Designing a nanobody against a dinitrogenase iron-molybdenum cofactor protein

The site on this target posed a problem of mixed chemistry. Nonpolar side chains from a helix, a strand and a loop lay among acidic and basic residues, so a binder had to cover greasy surface without stranding charges or backbone groups away from water. The target was a dinitrogenase iron-molybdenum cofactor protein, possibly a single domain of it, and the binder was a 116-residue nanobody. All structures and binding effects described here were computed, and none was measured.

Target sequence: MKIAIPSETDEGLKANVSFHFGRSPYFTIIDLENSEIKNIEIIKNPFSQNHGRPGQLPEFLKNLNVELIITGGMGQRAMSFFEQMGIKVISGVSGEIETVMKNLNLLK

Starting nanobody: EVQLVESGGGQVETGGSLRLSCQASGSPLSSYRVAWFRQRPGKEREFVATISHRSGSAHYGSSVKGRFTISRDNAKSTVYLQMNSLKPEDTAVYYCYAFRNIDSSWGQGTQVTVSS

Folding the sequences together gives this model.
Amino acid sequence: MKIAIPSETDEGLKANVSFHFGRSPYFTIIDLENSEIKNIEIIKNPFSQNHGRPGQLPEFLKNLNVELIITGGMGQRAMSFFEQMGIKVISGVSGEIETVMKNLNLLK
Amino acid sequence: EVQLVESGGGQVETGGSLRLSCQASGSPLSSYRVAWFRQRPGKEREFVATISHRSGSAHYGSSVKGRFTISRDNAKSTVYLQMNSLKPEDTAVYYCYAFRNIDSSWGQGTQVTVSS
């Protein structure tokens, strides 16, 4: 399962989850299998300084094969695009990525 | 650091074709994912296409699917965007964007103008 997490820094599992899905400086991309991390990639958000229409960032992430979003917050338009794409969204979390994933029972 | 230069833009009539090139220097492009974005001045950025570094799997934005093809030639450190059945709404500056983890770079852009 491939998870995208809007992130305030490039610190991987120690980065804080961003409350601003569309404007976060980074996305932490995690490949998770059997509650184990297989890969971590941190990418810059290509829309952080140049707005796209509400569907552009969701479409970009879909085309990176993202299946789940874990975010501090997300607007209704982005939620609707992810729903149409069959991508699950967990919103309203806060704190370090590792802690959030453990609290969600995604990591052992 | 990877450096990118786009080329192949220009003017073309509706229904025409163009092939854009994104040539890399400084680092081998084969290890990067590459995406094309487009933007009119003062307008919102639009995702166009992306190609994976591993399998070379290609993905497209909904507005260009079926008309545009992204491909790569690793021997030439170049990614291409073949644009067919061009429409006036395809008029924009096209940017290539290479990314590998936080290592990322934008090209300077190439203008595409599609006339009626």
């Amino acid at each position: 399962m491939k998870i995208a997490i809007p992130s305030e820094t490039d610190e991987g599992l120690k980065a804080n989850v961003s409350f601003h899905f569309g404007r976060s400086p980074y996305f932490t991309i995690i490949d998770l299998e059997n509650s184990e991390i297989k890969n971590i990639e941190i990418i810059k958000n290509p829309f952080s300084q140049n707005h796209g229409r509400p569907g552009q960032l969701p479409e970009f992430l879909k085309n990176l094969n993202v299946e789940l979003i874990i975010t501090g917050g997300m607007g209704q338009r982005a939620m609707s695009f992810f729903e149409q794409m069959g991508i699950k969204v967990i919103s309203g979390v806060s704190g370090e990525i590792e802690t959030v994933m453990k609290n969600l029972n995604l990591l052992k | 650091e990877v450096q990118l230069v786009e080329s192949g833009g220009g003017q073309v009539e509706t229904g025409g074709s163009l092939r854009l090139s994104c040539q890399a220097s400084g680092s081998p492009l084969s290890s990067y994912r590459v995406a094309w974005f487009r933007q009119r001045p003062g307008k919102e950025r639009e995702f166009v296409a992306t190609i994976s570094h591993r399998s070379g799997s290609a993905h497209y934005g909904s507005s260009v699917k079926g008309r545009f093809t992204i491909s790569r030639d690793n021997a030439k450190s170049t990614v291409y965007l073949q644009m067919n059945s061009l429409k006036p709404e395809d008029t924009a500056v096209y940017y290539c964007y290479a990314f590998r983890n936080i290592d990322s770079s934008w090209g300077q852009g190439t203008q595409v103008t599609v006339s009626s």

Residues were numbered sequentially along each chain, not by an antibody scheme, and every mutation was in the binder. At the start, the binder's CDR3 loop lay against the target's strand at E41 and I42, with F99 reaching the target's I43, F60 and L64. The binder's framework residues F37 and F47 covered nearby surface, including the target's F60. Each variant was built on the working design, the best so far, and compared with it.

With Y97→N in CDR3, predicted affinity fell sharply. The tyrosine had only grazed the target's K44 and P46, and asparagine made no lasting contact. So light a contact hardly explained the loss, and the ring may also have supported the binder's own loop.

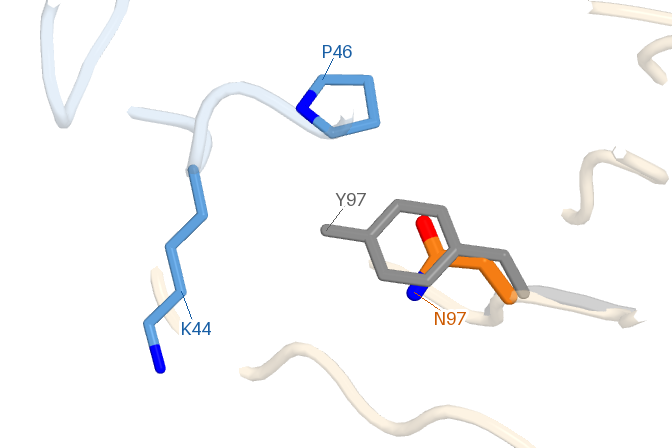
Y97→N near the target's K44 and P46, with the old side chain gray, the new one orange and target residues blue. Throughout, dashed lines are the polar contacts of just the one model drawn; only those that persist from model to model count as bonds in the text.

The combination H59→T + F99→L + N101→G gave much lower predicted affinity. In CDR2, H59 had rested on the target's N63. F99 had covered the nonpolar patch, and N101 had hydrogen-bonded to the target's E41 and the backbone of I42. The variant could not be placed reliably, and no single mutation could be blamed.

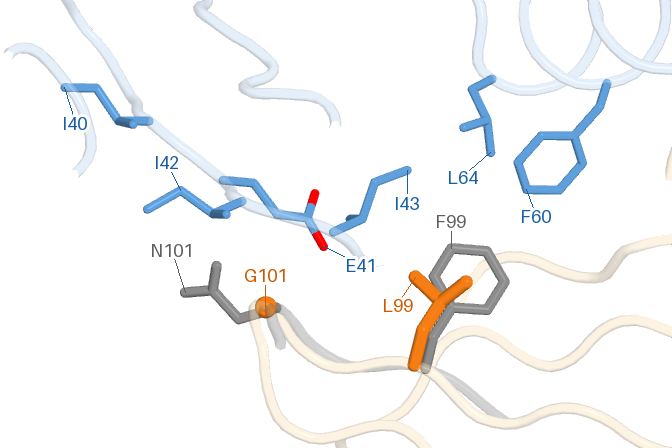
N101→G and F99→L with the target's I40, E41, I42, I43, F60 and L64.

S104→P in CDR3 also lowered predicted affinity greatly. Serine had scarcely reached the target's K44, yet the proline variant had no dependable pose. Proline restricts the backbone and lacks an amide hydrogen, so it may have distorted the loop.

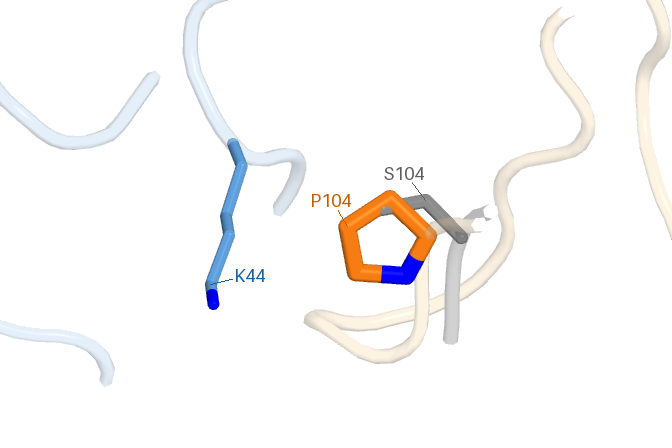
S104→P beside the target's K44.

For R33→Q + Y97→M + I102→D, predicted affinity was far lower. R33, in CDR1, had formed a salt bridge with the target's E41 while lying near the like-charged K2. I102 had packed against the target's Y26 and I42 and shared a backbone hydrogen bond with I42. A carboxylate plausibly suited that spot poorly, but the pose was uncertain and the mutations were not separated.

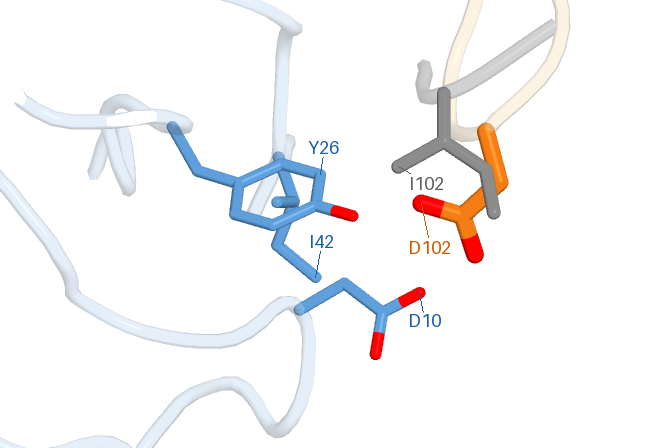
I102→D with the target's D10, Y26 and I42, the variant superimposed on the working design's pose.

I102→M alone brought a steep fall in predicted affinity. Methionine kept the packing and backbone bond with the target's I42 but touched D10 in place of Y26. Losing the aromatic neighbor may have been the cost.

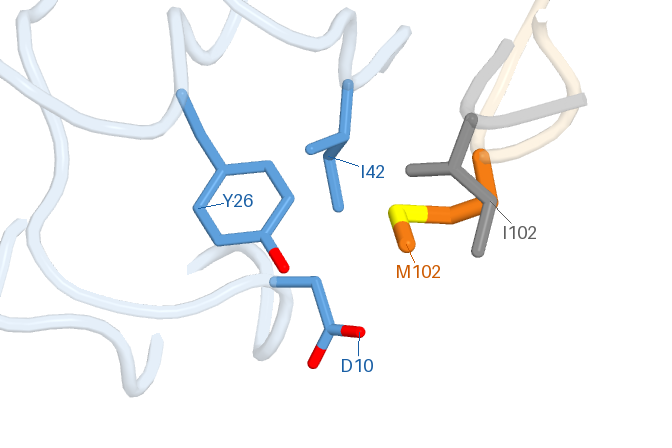
I102→M among the target's D10, Y26 and I42.

Predicted affinity fell heavily with F99→L + N101→D + S104→T, and no trustworthy pose emerged. The set shrank the side chain on the nonpolar patch and put an acid where asparagine had met the target's acidic E41. Either could have hurt, as could the added branch at position 104.

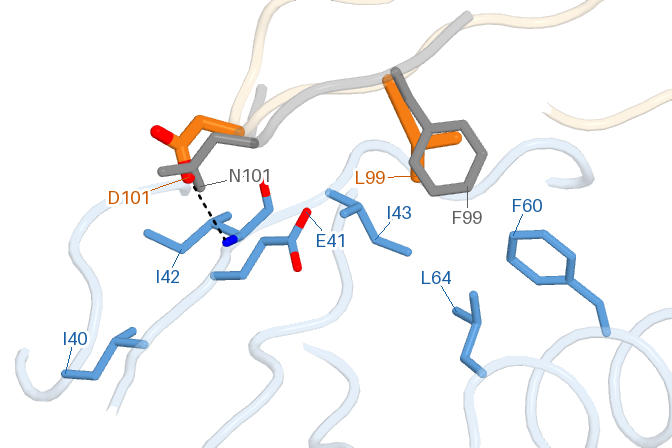
N101→D and F99→L with the target's strand from I40 to I43, plus F60 and L64.

R33→H + F99→N + I102→Q likewise left predicted affinity far lower. It removed the arginine that had paired with the target's E41 and turned nonpolar CDR3 contacts into amides, which are costly to bury. That explanation remained tentative because the binder's placement was unresolved.

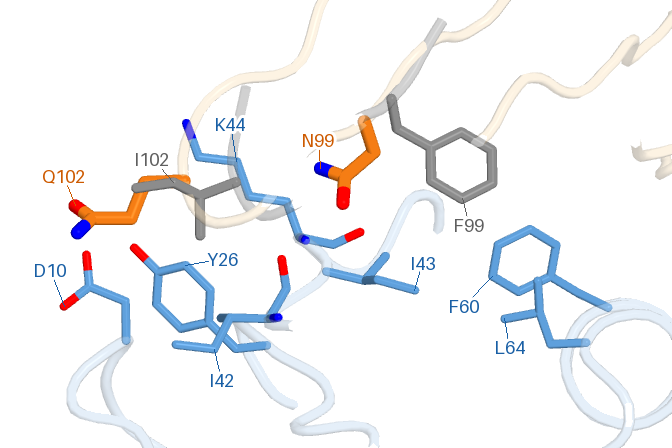
I102→Q and F99→N with target residues including Y26, I42, I43, F60 and L64.

With T50→P in CDR2, predicted affinity rose, and this variant became the working design. Proline, like threonine, only brushed the target's N63. However, the binder's neighboring I51 now packed against the target's F60, N63 and L64. Meanwhile the binder's E44 left the target's G52 and R53, and its R45 lost a hydrogen bond to the target's P46 backbone. Proline probably acted indirectly, settling CDR2 against the helix.

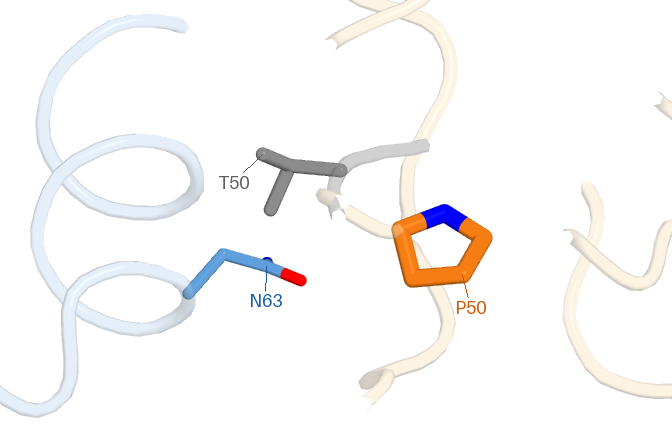
T50→P near the target's N63, with the earlier binder superimposed on the variant's pose.

H53→I, also in CDR2, lowered predicted affinity. Histidine had hydrogen-bonded to the backbone of the target's N63 and packed on L64, whereas isoleucine merely skimmed N63 and N65. The binder's H59 gained a hydrogen bond to N63, apparently without compensating. This end of the helix seemed to want a polar partner.

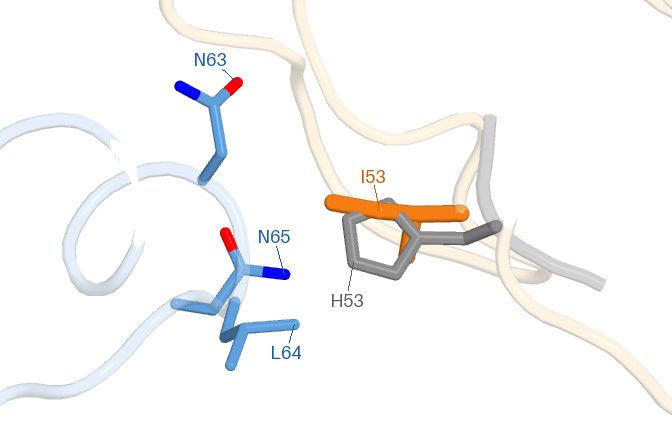
H53→I beside the target's N63, L64 and N65.

When I102→M was tried on the design containing P50, predicted affinity was essentially unchanged, and isoleucine stayed. This time methionine retained the target's Y26 and the backbone bond to I42, while also reaching D10 and K44. The contrast with its earlier result suggested that keeping Y26 mattered more than adding neighbors.

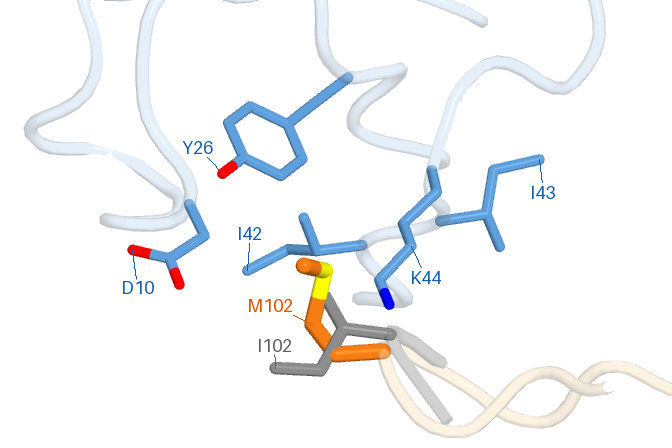
I102→M with the target's D10, Y26, I42, I43 and K44.

P50→F made predicted affinity much lower. The ring reached the target's L64, but the binder's I51 lost F60 and N63, even as framework contacts with the target's loop increased. A bulky residue here probably displaced the packing that proline had allowed.

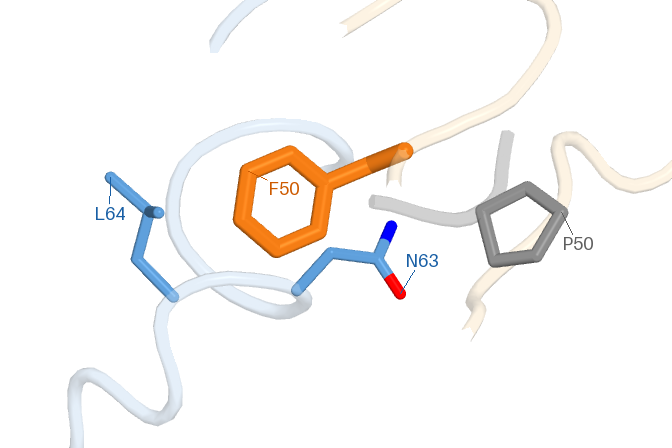
P50→F near the target's N63 and L64.

A large fall in predicted affinity followed Y97→K + F99→Y + R100→S, all in CDR3. In the working design, Y97 lay against the target's P46 and R100 hardly touched E41. Both aromatic positions became more polar, a plausible penalty, but without a credible pose the cause stayed open.

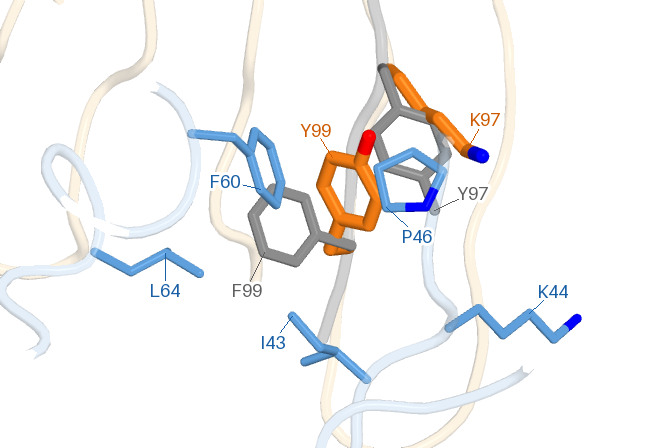
F99→Y and Y97→K with the target's I43, K44, P46, F60 and L64, the variant superimposed on the working design's pose.

Repeated with P50 present, H59→T + F99→L + N101→G again gave far lower predicted affinity. Here the contacts could be read. Leucine held the target's I43 but not F60 or L64, and glycine kept only a backbone hydrogen bond to E41. Threonine lost histidine's faint touch on the target's N65, and the binder's H53 slipped off L64. The smaller side chains together appeared to leave the site underfilled.

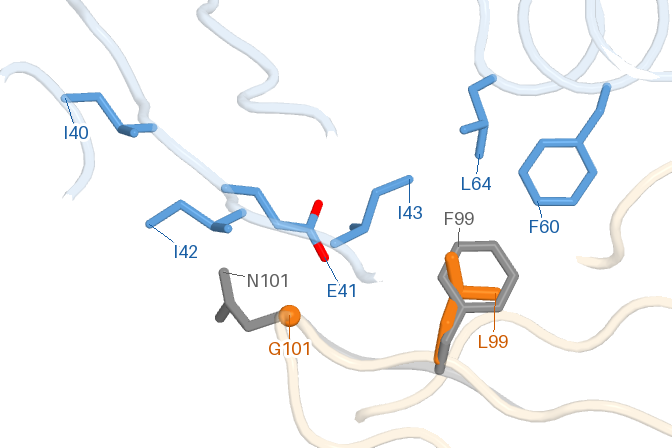
N101→G and F99→L shown with the target's I40 to I43, F60 and L64.

I102→T left predicted affinity about level and was not carried forward. Threonine, branched like isoleucine, preserved the contacts with the target's Y26 and I42 and added a backbone hydrogen bond to K44. The binder's S62 also gained a hydrogen bond to the target's E59. More hydrogen bonds brought no evident benefit, perhaps because water serves such groups equally well.

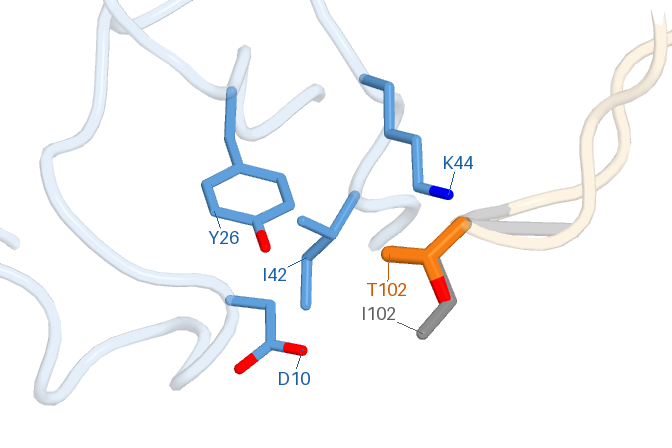
I102→T with the target's D10, Y26, I42 and K44.

After F99→Y alone, predicted affinity fell steeply. Tyrosine still packed on the target's I43 and F60, but both it and the binder's H53 lost L64. The added hydroxyl probably had neither room nor a partner in this nonpolar patch.

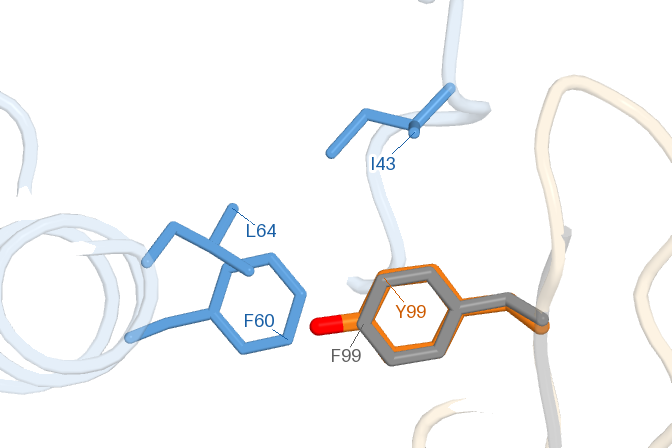
F99→Y against the target's I43, F60 and L64.

Predicted affinity was higher with R33→I + I102→V + S104→D, which became the working design. Isoleucine gave up arginine's salt bridge to the target's E41 but kept its packing on L64 and ended the like-charge approach to K2. Valine maintained the contacts with the target's Y26 and I42. Aspartate turned a glancing contact with the target's K44 into a salt bridge, and the binder's F47 gained a backbone hydrogen bond to the target's R53. Better charge matching was a reasonable explanation, though no mutation was tested alone.

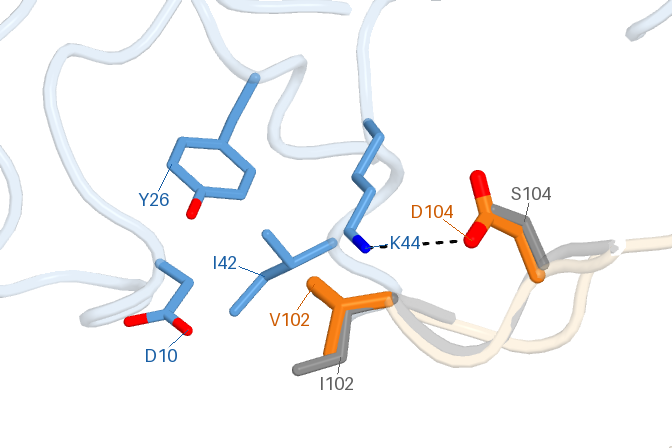
I102→V and S104→D with the target's D10, Y26, I42 and K44.

That variant, carrying R33→I + T50→P + I102→V + S104→D, was the best overall. Its predicted affinity was far higher than that of the starting nanobody, and its interface was modelled with confidence.

Final nanobody: EVQLVESGGGQVETGGSLRLSCQASGSPLSSYIVAWFRQRPGKEREFVAPISHRSGSAHYGSSVKGRFTISRDNAKSTVYLQMNSLKPEDTAVYYCYAFRNVDDSWGQGTQVTVSS

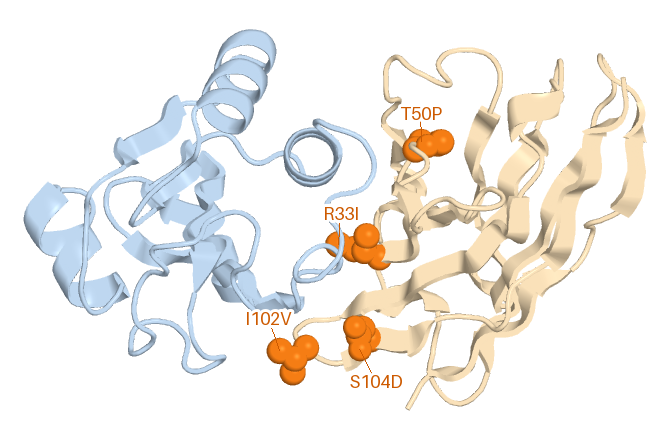
The final complex, with the target pale blue, the binder pale orange and side chains that differ from the start as orange spheres.

The predictions favored close nonpolar cover of the target's I43, F60 and L64. Binder position 99 did best as phenylalanine, joined on the helix by I51 when proline occupied position 50. The binder's F37, F47 and Y97 extended aromatic cover over the target's helix and the loop around P46, although the framework pair was never varied. Along the target's strand, the favored designs kept N101 and an uncharged residue at 102 that touched Y26 and preserved the backbone bond to I42.

At the edges, the predictions favored histidine at binder position 53 for the target's N63 backbone and, as a set with V102, nonpolar I33 and acidic D104 facing the target's L64 and K44. The best design also paired its R54 with the target's E41 and its E46 with the target's R53. The predictions argued against a hydroxyl or a smaller side chain at 99, loss of the ring at 97, a bulky aromatic at 50, isoleucine at 53 and proline at 104.